The binder covers a surface made mostly of β-strands, together with both ends of the chain, on an ACT domain-containing protein from Pseudomonadota. Hydrophobic and charged side chains lie side by side there.

Target sequence: MSSVLALKRNSSTVRYCFEADAEPGVLPRALELLAKRGLVPARVFAQADADLLSVEIEVEGLEPDTADHVGHCLSQIVGVRQTF

Starting antibody Fv: VH: EVQLVESGPALVKPTQTLTLTCSFSGFSLTTRTRGVSWIRQPPGKALEWLALISYRDGSDYITYSSSLKTRLTISKDTSKSQVVLTMTNMDPVDTATYYCARTYLFFDFDYGLILLWGRGTLVTVSS VL: QPVLTQPPSASGTPGQRVTISCSGSSSFNDDDQVSWYQQVPGTAPKLLIYGDDERLSGVPDRFSGSKSATSASLAISGLQSEDEADYYCAAYYNGDGPYFVFGGGTKLTVL

This is the structural model for those sequences.
Amino acid sequence: MSSVLALKRNSSTVRYCFEADAEPGVLPRALELLAKRGLVPARVFAQADADLLSVEIEVEGLEPDTADHVGHCLSQIVGVRQTF
Amino acid sequence: EVQLVESGPALVKPTQTLTLTCSFSGFSLTTRTRGVSWIRQPPGKALEWLALISYRDGSDYITYSSSLKTRLTISKDTSKSQVVLTMTNMDPVDTATYYCARTYLFFDFDYGLILLWGRGTLVTVSS
Amino acid sequence: QPVLTQPPSASGTPGQRVTISCSGSSSFNDDDQVSWYQQVPGTAPKLLIYGDDERLSGVPDRFSGSKSATSASLAISGLQSEDEADYYCAAYYNGDGPYFVFGGGTKLTVL
Repeated sequence: MSSVLALKRNSSTVRYCFEADAEPGVLPRALELLAKRGLVPARVFAQADADLLSVEIEVEGLEPDTADHVGHCLSQIVGVRQTF
Repeated sequence: EVQLVESGPALVKPTQTLTLTCSFSGFSLTTRTRGVSWIRQPPGKALEWLALISYRDGSDYITYSSSLKTRLTISKDTSKSQVVLTMTNMDPVDTATYYCARTYLFFDFDYGLILLWGRGTLVTVSS
Repeated sequence: QPVLTQPPSASGTPGQRVTISCSGSSSFNDDDQVSWYQQVPGTAPKLLIYGDDERLSGVPDRFSGSKSATSASLAISGLQSEDEADYYCAAYYNGDGPYFVFGGGTKLTVL
């Protein structure tokens, strides 16, 4: 199982998908990971449904190593589930 | 550990209508990222995708295999966490293991993925 | 809906590299995504590769996927006896609504 799917559209754009506990800190922590690296997401979608939060984040202008590192860090956020 | 369980008759006679139920837990069908597919596999043969029910913009979004579209109907009952598939005019060639599977649709349906499968239920079509 | 064609069988010896192809009756465009599933006899399929070339976490890095306009491929390097299984490609299409198509499957034998 995986916790975060990372879908590379091209050499510099990555789309991350994950599910998490519907808790206030999850989405802010995910966005802070991007902010720490000076990254502004091109698109963010989040939807809470009962006890689950579904999150989709698109980031442009990423080097492959940075994209992998961001995916790994997202997967370590407390509350992100091993859905996949 | 099973999140999806298929149920229905083990034996169906030719021409009868098959009704299968997928009972699931741990997710709902009220977000665009979540759907359920039905897939079948005749003994010793290939997987065949049959239908998908998902959710988009406040309503169900349904697609079918083009070759079987006229025989298939998929629906859901979100209050029971169930998806139902019906298939009309069954024939011995429809003998197969039928699976339901959790299907993810992301980035406004740009991406789709069949991920978690039920254990399957064997349906035999015989006189 | 397109048809996906796979070789019915493939074989290799331990340590070798094996490639399983998946050819579409229509060209794959950039938005069509291919997934690969492993099925051990008597069990439900398990996902290995998604989004053409992305490994699911926990899948060994000896499994890899690729896609071109006319075909997709699963490669297994360092072949091991536990790799003996049926392998299916599946494509996701989002034209007139989301749908999937499975390939015919490839029975991999480890000699």

All structures and outcomes here are a model's predictions, and none has been verified by measurement. Numbering runs sequentially along each chain, without an antibody scheme. Binder residues are marked VH or VL, and unmarked residues belong to the target. Each step is compared with the template, the best design so far.

Problem: Predict the consequence of VH G26D with VL Y50H for target engagement.

Solution: Probably weaker engagement, so the template stays. VL Tyr50 lies against Leu5 and Leu7 and hydrogen-bonds to the Ala6 backbone, whereas the shorter histidine keeps only Leu5. VH Asp26 finds no lasting partner. Either substitution could be responsible.

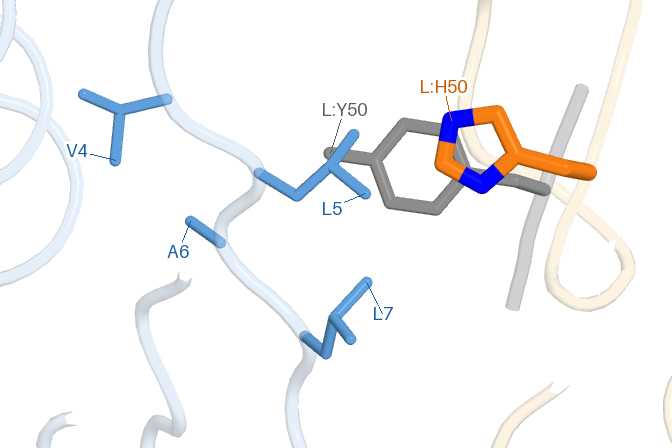
VL Y50H near Leu5, Ala6 and Leu7, with the old side chain gray, the new one orange and target residues blue. Here and below, any dashes link polar atoms that lie close in one sampled model; the text follows the consensus of the predictions, so the two can differ.

Problem: What happens to binding if we go with VH R34I/Y111I?

Solution: Predicted binding improves, and this becomes the template. VH Ile34 gives up the arginine's salt bridges to Glu19 and Asp49, while VH Ile111 keeps the tyrosine's contacts with Leu7 and Arg15. Elsewhere, VH Thr31 gains a hydrogen bond to Asp49 and VL Asp31 a salt bridge to Arg9, so the smaller side chains may let the loops settle better.

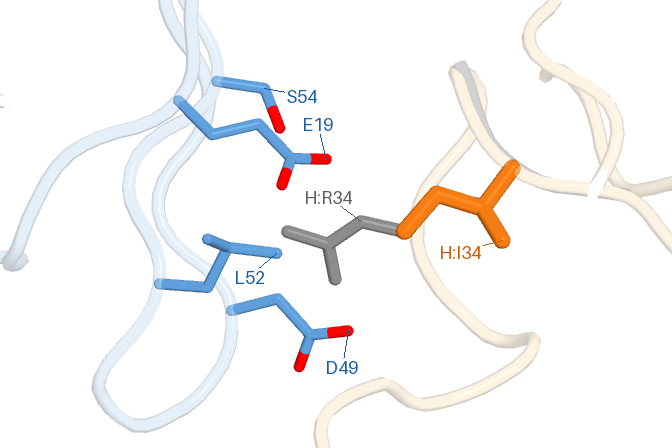
VH R34I beside Glu19, Asp49, Leu52 and Ser54.

Problem: How does VH R32E/F106N change affinity for the target?

Solution: It is predicted to lower it sharply, and is discarded. VH Arg32 rests on Phe45, but glutamate holds nothing, perhaps repelled by nearby Glu56. At VH 106, the ring touching Cys17, Glu56 and Phe84 becomes a small amide touching Leu7, and the binder shifts.

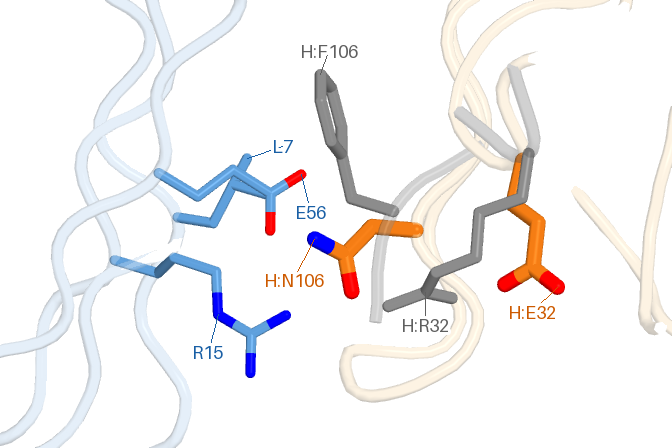
VH R32E/F106N with Leu7, Arg15 and Glu56, the old binder overlaid on the new pose.

Problem: Predict the consequence of VH F107Y for target engagement.

Solution: Probably weaker engagement, so phenylalanine stays. Its ring nestles among Arg15, Cys17, Arg43, Glu56 and Ile57. Tyrosine keeps the backbone hydrogen bond to Glu56 but lies against Phe45 instead, suggesting that the original niche cannot accommodate a hydroxyl.

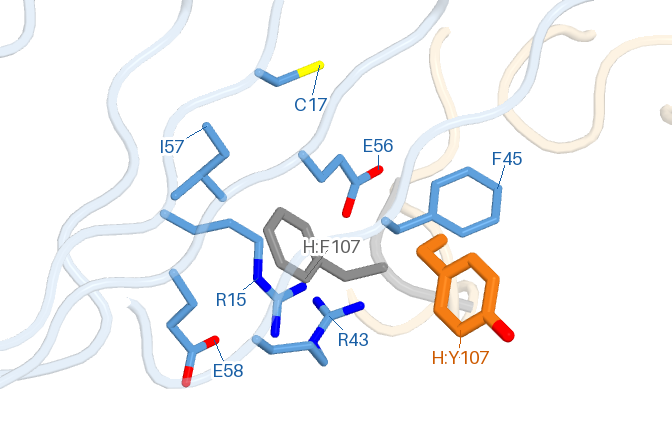
VH F107Y among Arg15, Cys17, Phe45 and Glu56.

Problem: What happens to binding with VL L56K?

Solution: Modelled binding gets weaker, and leucine is kept. It only grazes Ser2, Leu5 and Phe84, while lysine lies against Phe84. However, hydrogen bonds from VH Thr30 to Asp49 and from VL Glu54 to the Lys8 backbone disappear, which may outweigh the gains.

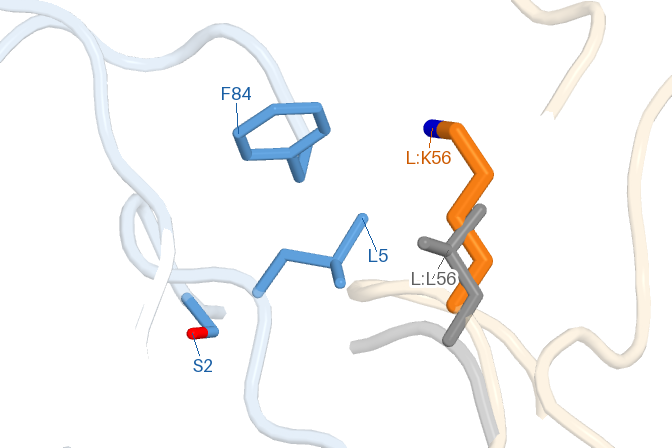
VL L56K near Ser2, Leu5 and Phe84.

Problem: How does VH T31H with VL Q33L/Y50V change affinity?

Solution: It raises predicted affinity, and all three enter the template. VH His31 trades threonine's hydrogen bond to Asp49 for broader packing against Asp49 and Leu52. VL Val50 surrenders the tyrosine's hold on Leu5 through Leu7, but VL Glu54 takes over the Ala6 backbone bond, leaving Lys8. VL Leu33 has no stable contact. No single substitution can be credited.

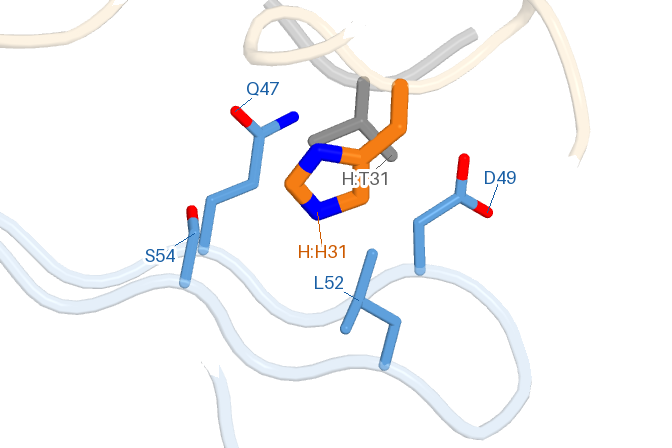
VH T31H beside Gln47, Asp49 and Leu52.

Problem: Predict the consequence of VH H31T/I111Y with VL V50Y for engagement.

Solution: Probably weaker engagement, so these reversions are dropped. VH Thr31 touches Gln47 rather than Asp49 and Leu52, and VH Tyr111 keeps Leu7 but misses Arg15. VL Tyr50 regains the Ala6 backbone bond as VL Glu54 loses it, which may bring little net benefit.

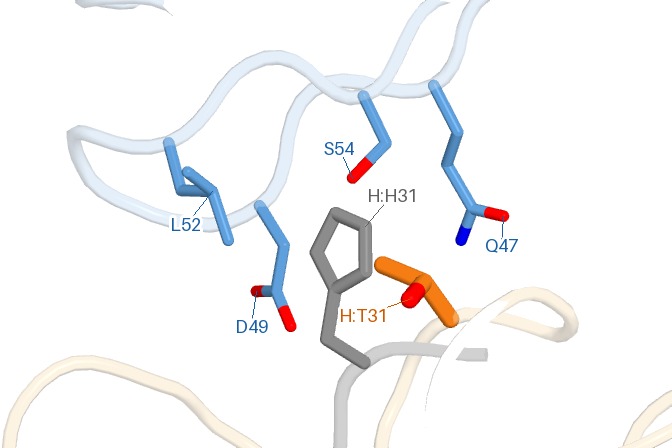
VH H31T beside Gln47, Asp49 and Leu52.

Problem: What happens to binding if we go with VH T30N and VL L56P/S57Y?

Solution: Predicted binding gets much weaker, and the template stands. VL Ser57 ties together the target's ends through hydrogen bonds to the backbones of Met1, Ser2 and Phe84; tyrosine merely leans on Ser2. The adjacent proline may also constrain the loop. VH 30 only brushes Asp49 in either form.

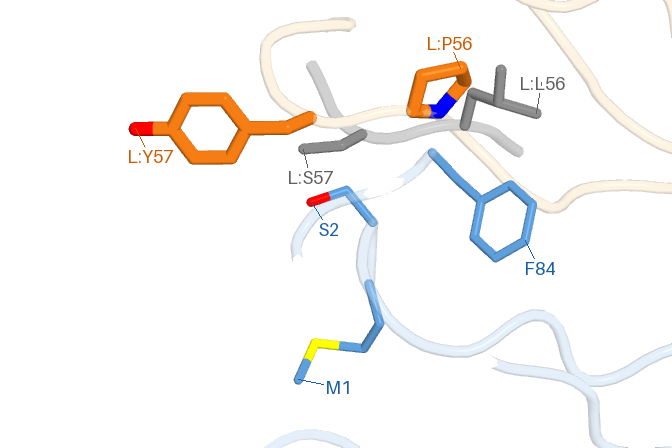
VL L56P/S57Y near Met1, Ser2 and Phe84.

Problem: How does VH L105E change affinity?

Solution: It is expected to lower it greatly, and is rejected. Neither side chain has a lasting target contact, so direct interactions do not explain this. The binder moves, and VH Phe107 loses Arg15, Cys17 and its backbone bond to Glu56, suggesting an indirect effect on this CDR-H3 loop's shape.

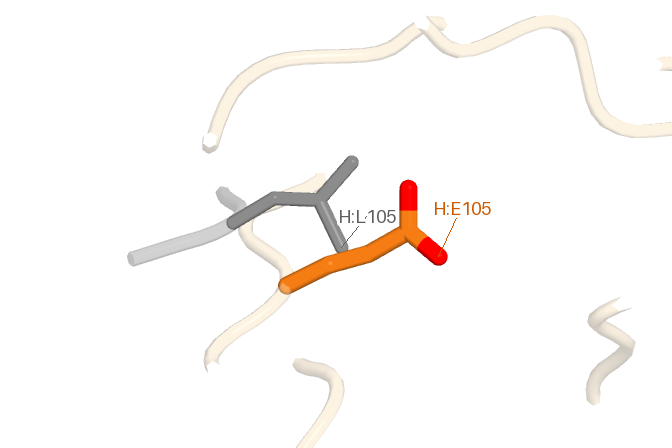
VH L105E, with no target residue near enough to draw.

Problem: Predict the consequence of VH R102M/Y104N for target engagement.

Solution: Probably far weaker engagement, so neither is kept. Uncharged methionine cannot replace the salt bridge from VH Arg102 to Glu19. Asparagine scarcely reaches the surface that VH Tyr104 covers on Glu19, Thr83 and Phe84. Both losses may contribute.

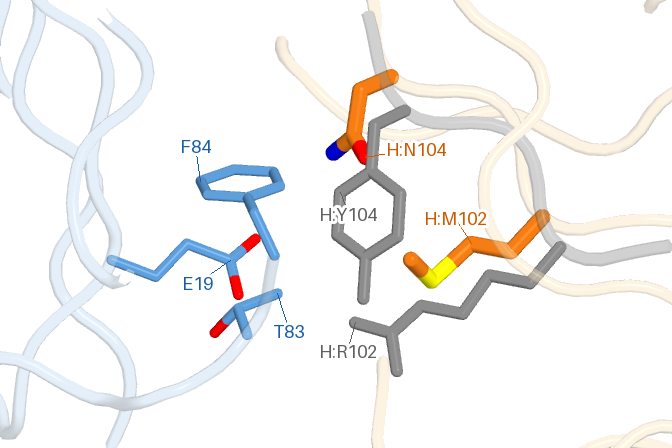
VH R102M/Y104N near Glu19, Thr83 and Phe84.

Problem: What happens to binding with VL D30E/D31S?

Solution: Nothing really; predicted binding is roughly unchanged, and the template stays. VL Ser31 drops the aspartate's salt bridge to Arg9, while the longer VL Glu30 reaches Asn10. Either these changes cancel or neither contact matters much.

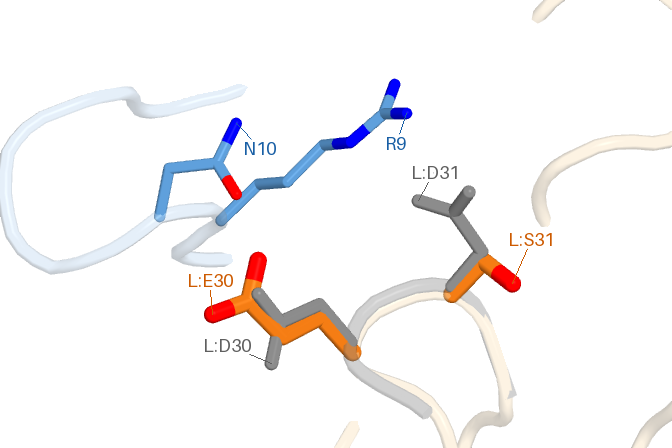
VL D30E/D31S beside Arg9 and Asn10.

Problem: How does VH I111Y change affinity?

Solution: It lowers computed affinity, so isoleucine remains. Both residues touch Leu7 and Arg15, but with tyrosine, VH Tyr104 loses Thr83 and VH Phe106 loses Glu56 and Phe84. The bulkier ring seems to rearrange its neighbours, which may partly explain steps 2 and 7.

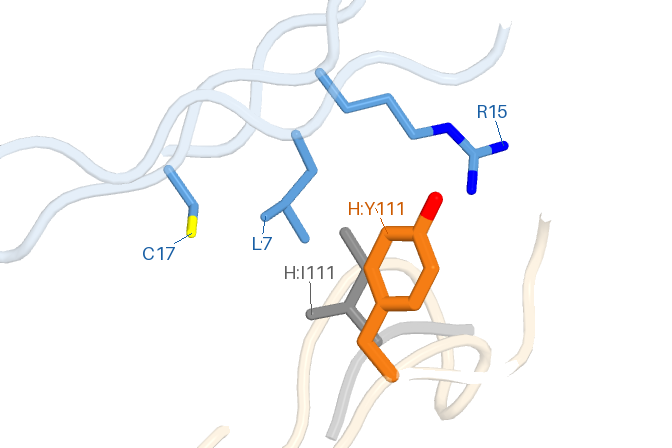
VH I111Y near Leu7, Arg15 and Cys17.

Problem: Predict the consequence of VH F106R/F107Y with VL S57P for engagement.

Solution: Probably far weaker engagement, and the set is discarded. VH Arg106 forms a salt bridge with Glu56 but abandons Cys17 and Phe84. VH Tyr107 again leaves the niche for Phe45. VL Pro57, lacking both a hydroxyl and a backbone NH, loses serine's hydrogen bonds to the target's ends.

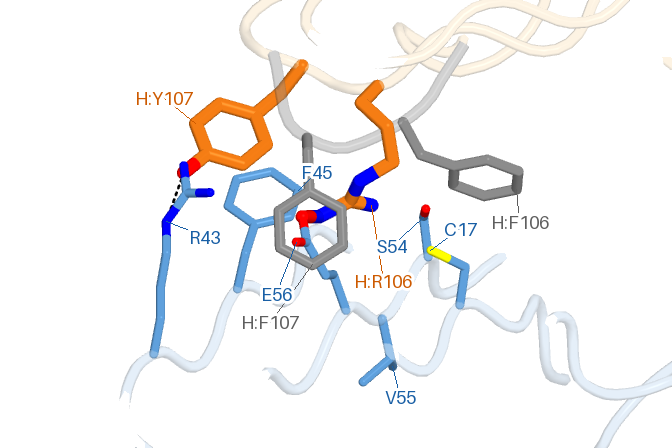
VH F106R/F107Y with Cys17, Phe45 and Glu56, the old binder overlaid on the new pose.

Problem: What happens to binding if we go with VL E54Y?

Solution: Predicted binding improves, and tyrosine joins the template. Glutamate touches Ala6 and Leu7 and bonds to the Ala6 backbone. Tyrosine stretches along Val4 through Leu7 and hydrogen-bonds to the backbones of Ser2, Val4 and Phe84. A ring with a polar tip plausibly suits this hydrophobic strand and its accessible backbone better than a charge does.

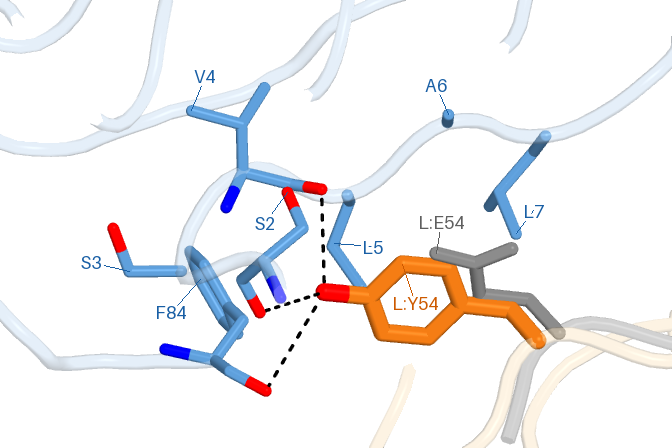
VL E54Y alongside Ser2 through Leu7 and Phe84.

Problem: How does VH L105E with VL Y54E/G95S change affinity?

Solution: It is predicted to lower it steeply, so the template holds. VL Glu54 only skims Ala6 and Lys8, forfeiting the tyrosine's network. Neither VH Glu105 nor VL Ser95 engages the target steadily. The binder repositions, pulling VH Phe106 off Phe84 and VH Phe107 off Arg15.

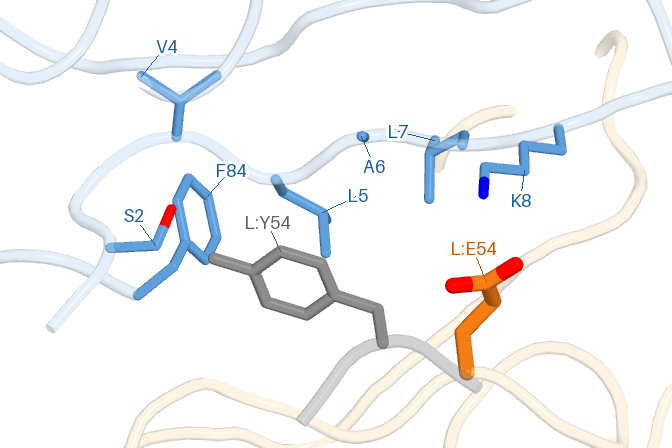
VL Y54E near Ser2, Val4 through Lys8, and Phe84.

Problem: Predict the consequence of VH I34V/F106W/F107Y for target engagement.

Solution: Probably much weaker engagement, and none is retained. The larger VH Trp106 reaches Phe18, Glu19 and Val55, but the binder is displaced, and VH Tyr107 loses both the niche and the Glu56 backbone bond. VH 34 has little contact before or after. Staying aromatic is apparently not enough.

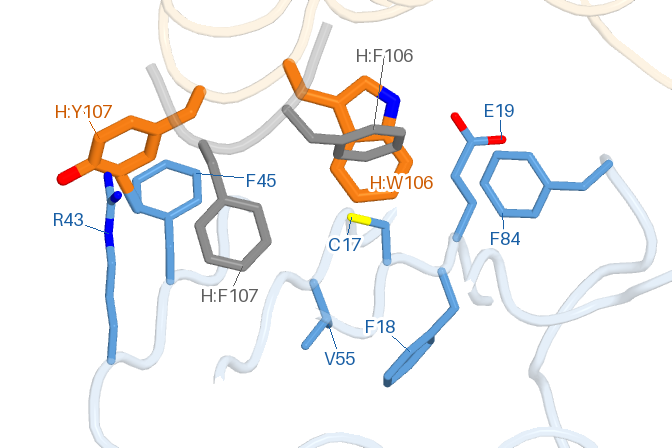
VH F106W/F107Y among Cys17, Glu19, Phe45 and Phe84.

Problem: What happens to binding with VH Y104V?

Solution: Modelled binding gets weaker, so tyrosine stays. Its ring spans Glu19, Thr83 and Phe84, whereas valine hardly reaches Glu19 and Phe84, and VH Phe106 also loses Leu5. In this otherwise unchanged loop, nothing seems to compensate for the lost packing.

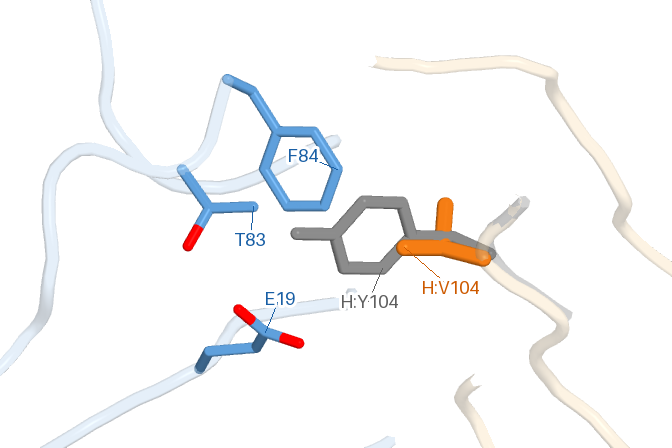
VH Y104V near Glu19, Thr83 and Phe84.

Problem: How does VH Y104V/L105E change affinity?

Solution: It leaves predicted affinity about the same, and the template is kept. VH Val104 again loses the tyrosine's packing, and VH Glu105 has no steady partner. New contacts from VH Thr33 to Glu19 and VH Phe106 to Phe18 may compensate, but do not fully explain why substitutions unfavorable alone are tolerated together.

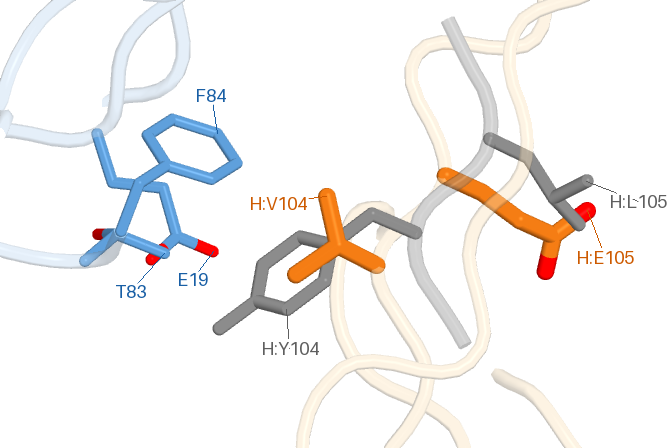
VH Y104V/L105E near Glu19, Thr83 and Phe84.

The best design is the template from step 14, carrying VH T31H/R34I/Y111I and VL Q33L/Y50V/E54Y. It is predicted to bind far better than the start, with a confidently modelled interface.

Final sequence: VH: EVQLVESGPALVKPTQTLTLTCSFSGFSLTHRTIGVSWIRQPPGKALEWLALISYRDGSDYITYSSSLKTRLTISKDTSKSQVVLTMTNMDPVDTATYYCARTYLFFDFDIGLILLWGRGTLVTVSS VL: QPVLTQPPSASGTPGQRVTISCSGSSSFNDDDLVSWYQQVPGTAPKLLIVGDDYRLSGVPDRFSGSKSATSASLAISGLQSEDEADYYCAAYYNGDGPYFVFGGGTKLTVL

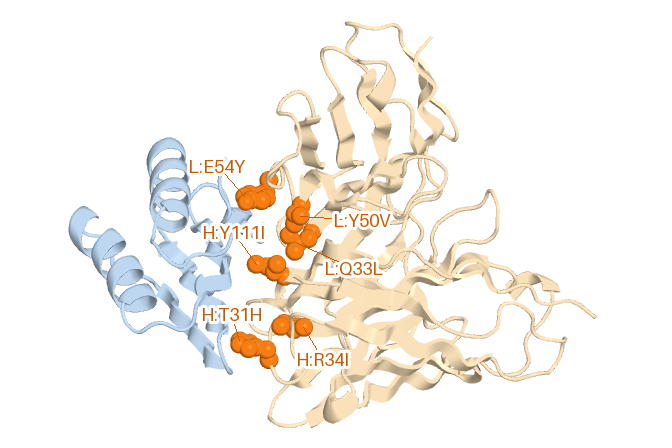
The final complex, with the target pale blue, the binder pale orange and side chains that differ from the start as orange spheres.

The predictions favor a hydrophobic CDR-H3 across the target's strands: VH Phe107 among Arg15, Cys17 and Glu56 through Glu58, VH Phe106 against Cys17 and Phe84, and isoleucine rather than tyrosine at VH 111. VH Tyr104 and VH Leu105 are each preferred over the single replacements tried, although their effects depend on each other.

Around this core, they favor tyrosine at VL 54 along the N-terminal strand. Support for a small hydrogen-bonding serine at VL 57, histidine at VH 31, and arginines at VH 32 and VH 102 facing Glu56 and Glu19 comes only from combined substitutions.

They disfavor tyrosine at VH 107, lysine at VL 56 and glutamate introduced alone at VH 105, and every set that replaces VH Phe106 fares much worse. Salt bridges by themselves are a poor guide, since improved designs give some up. Close packing and hydrogen bonds to the target's backbone appear more worth preserving.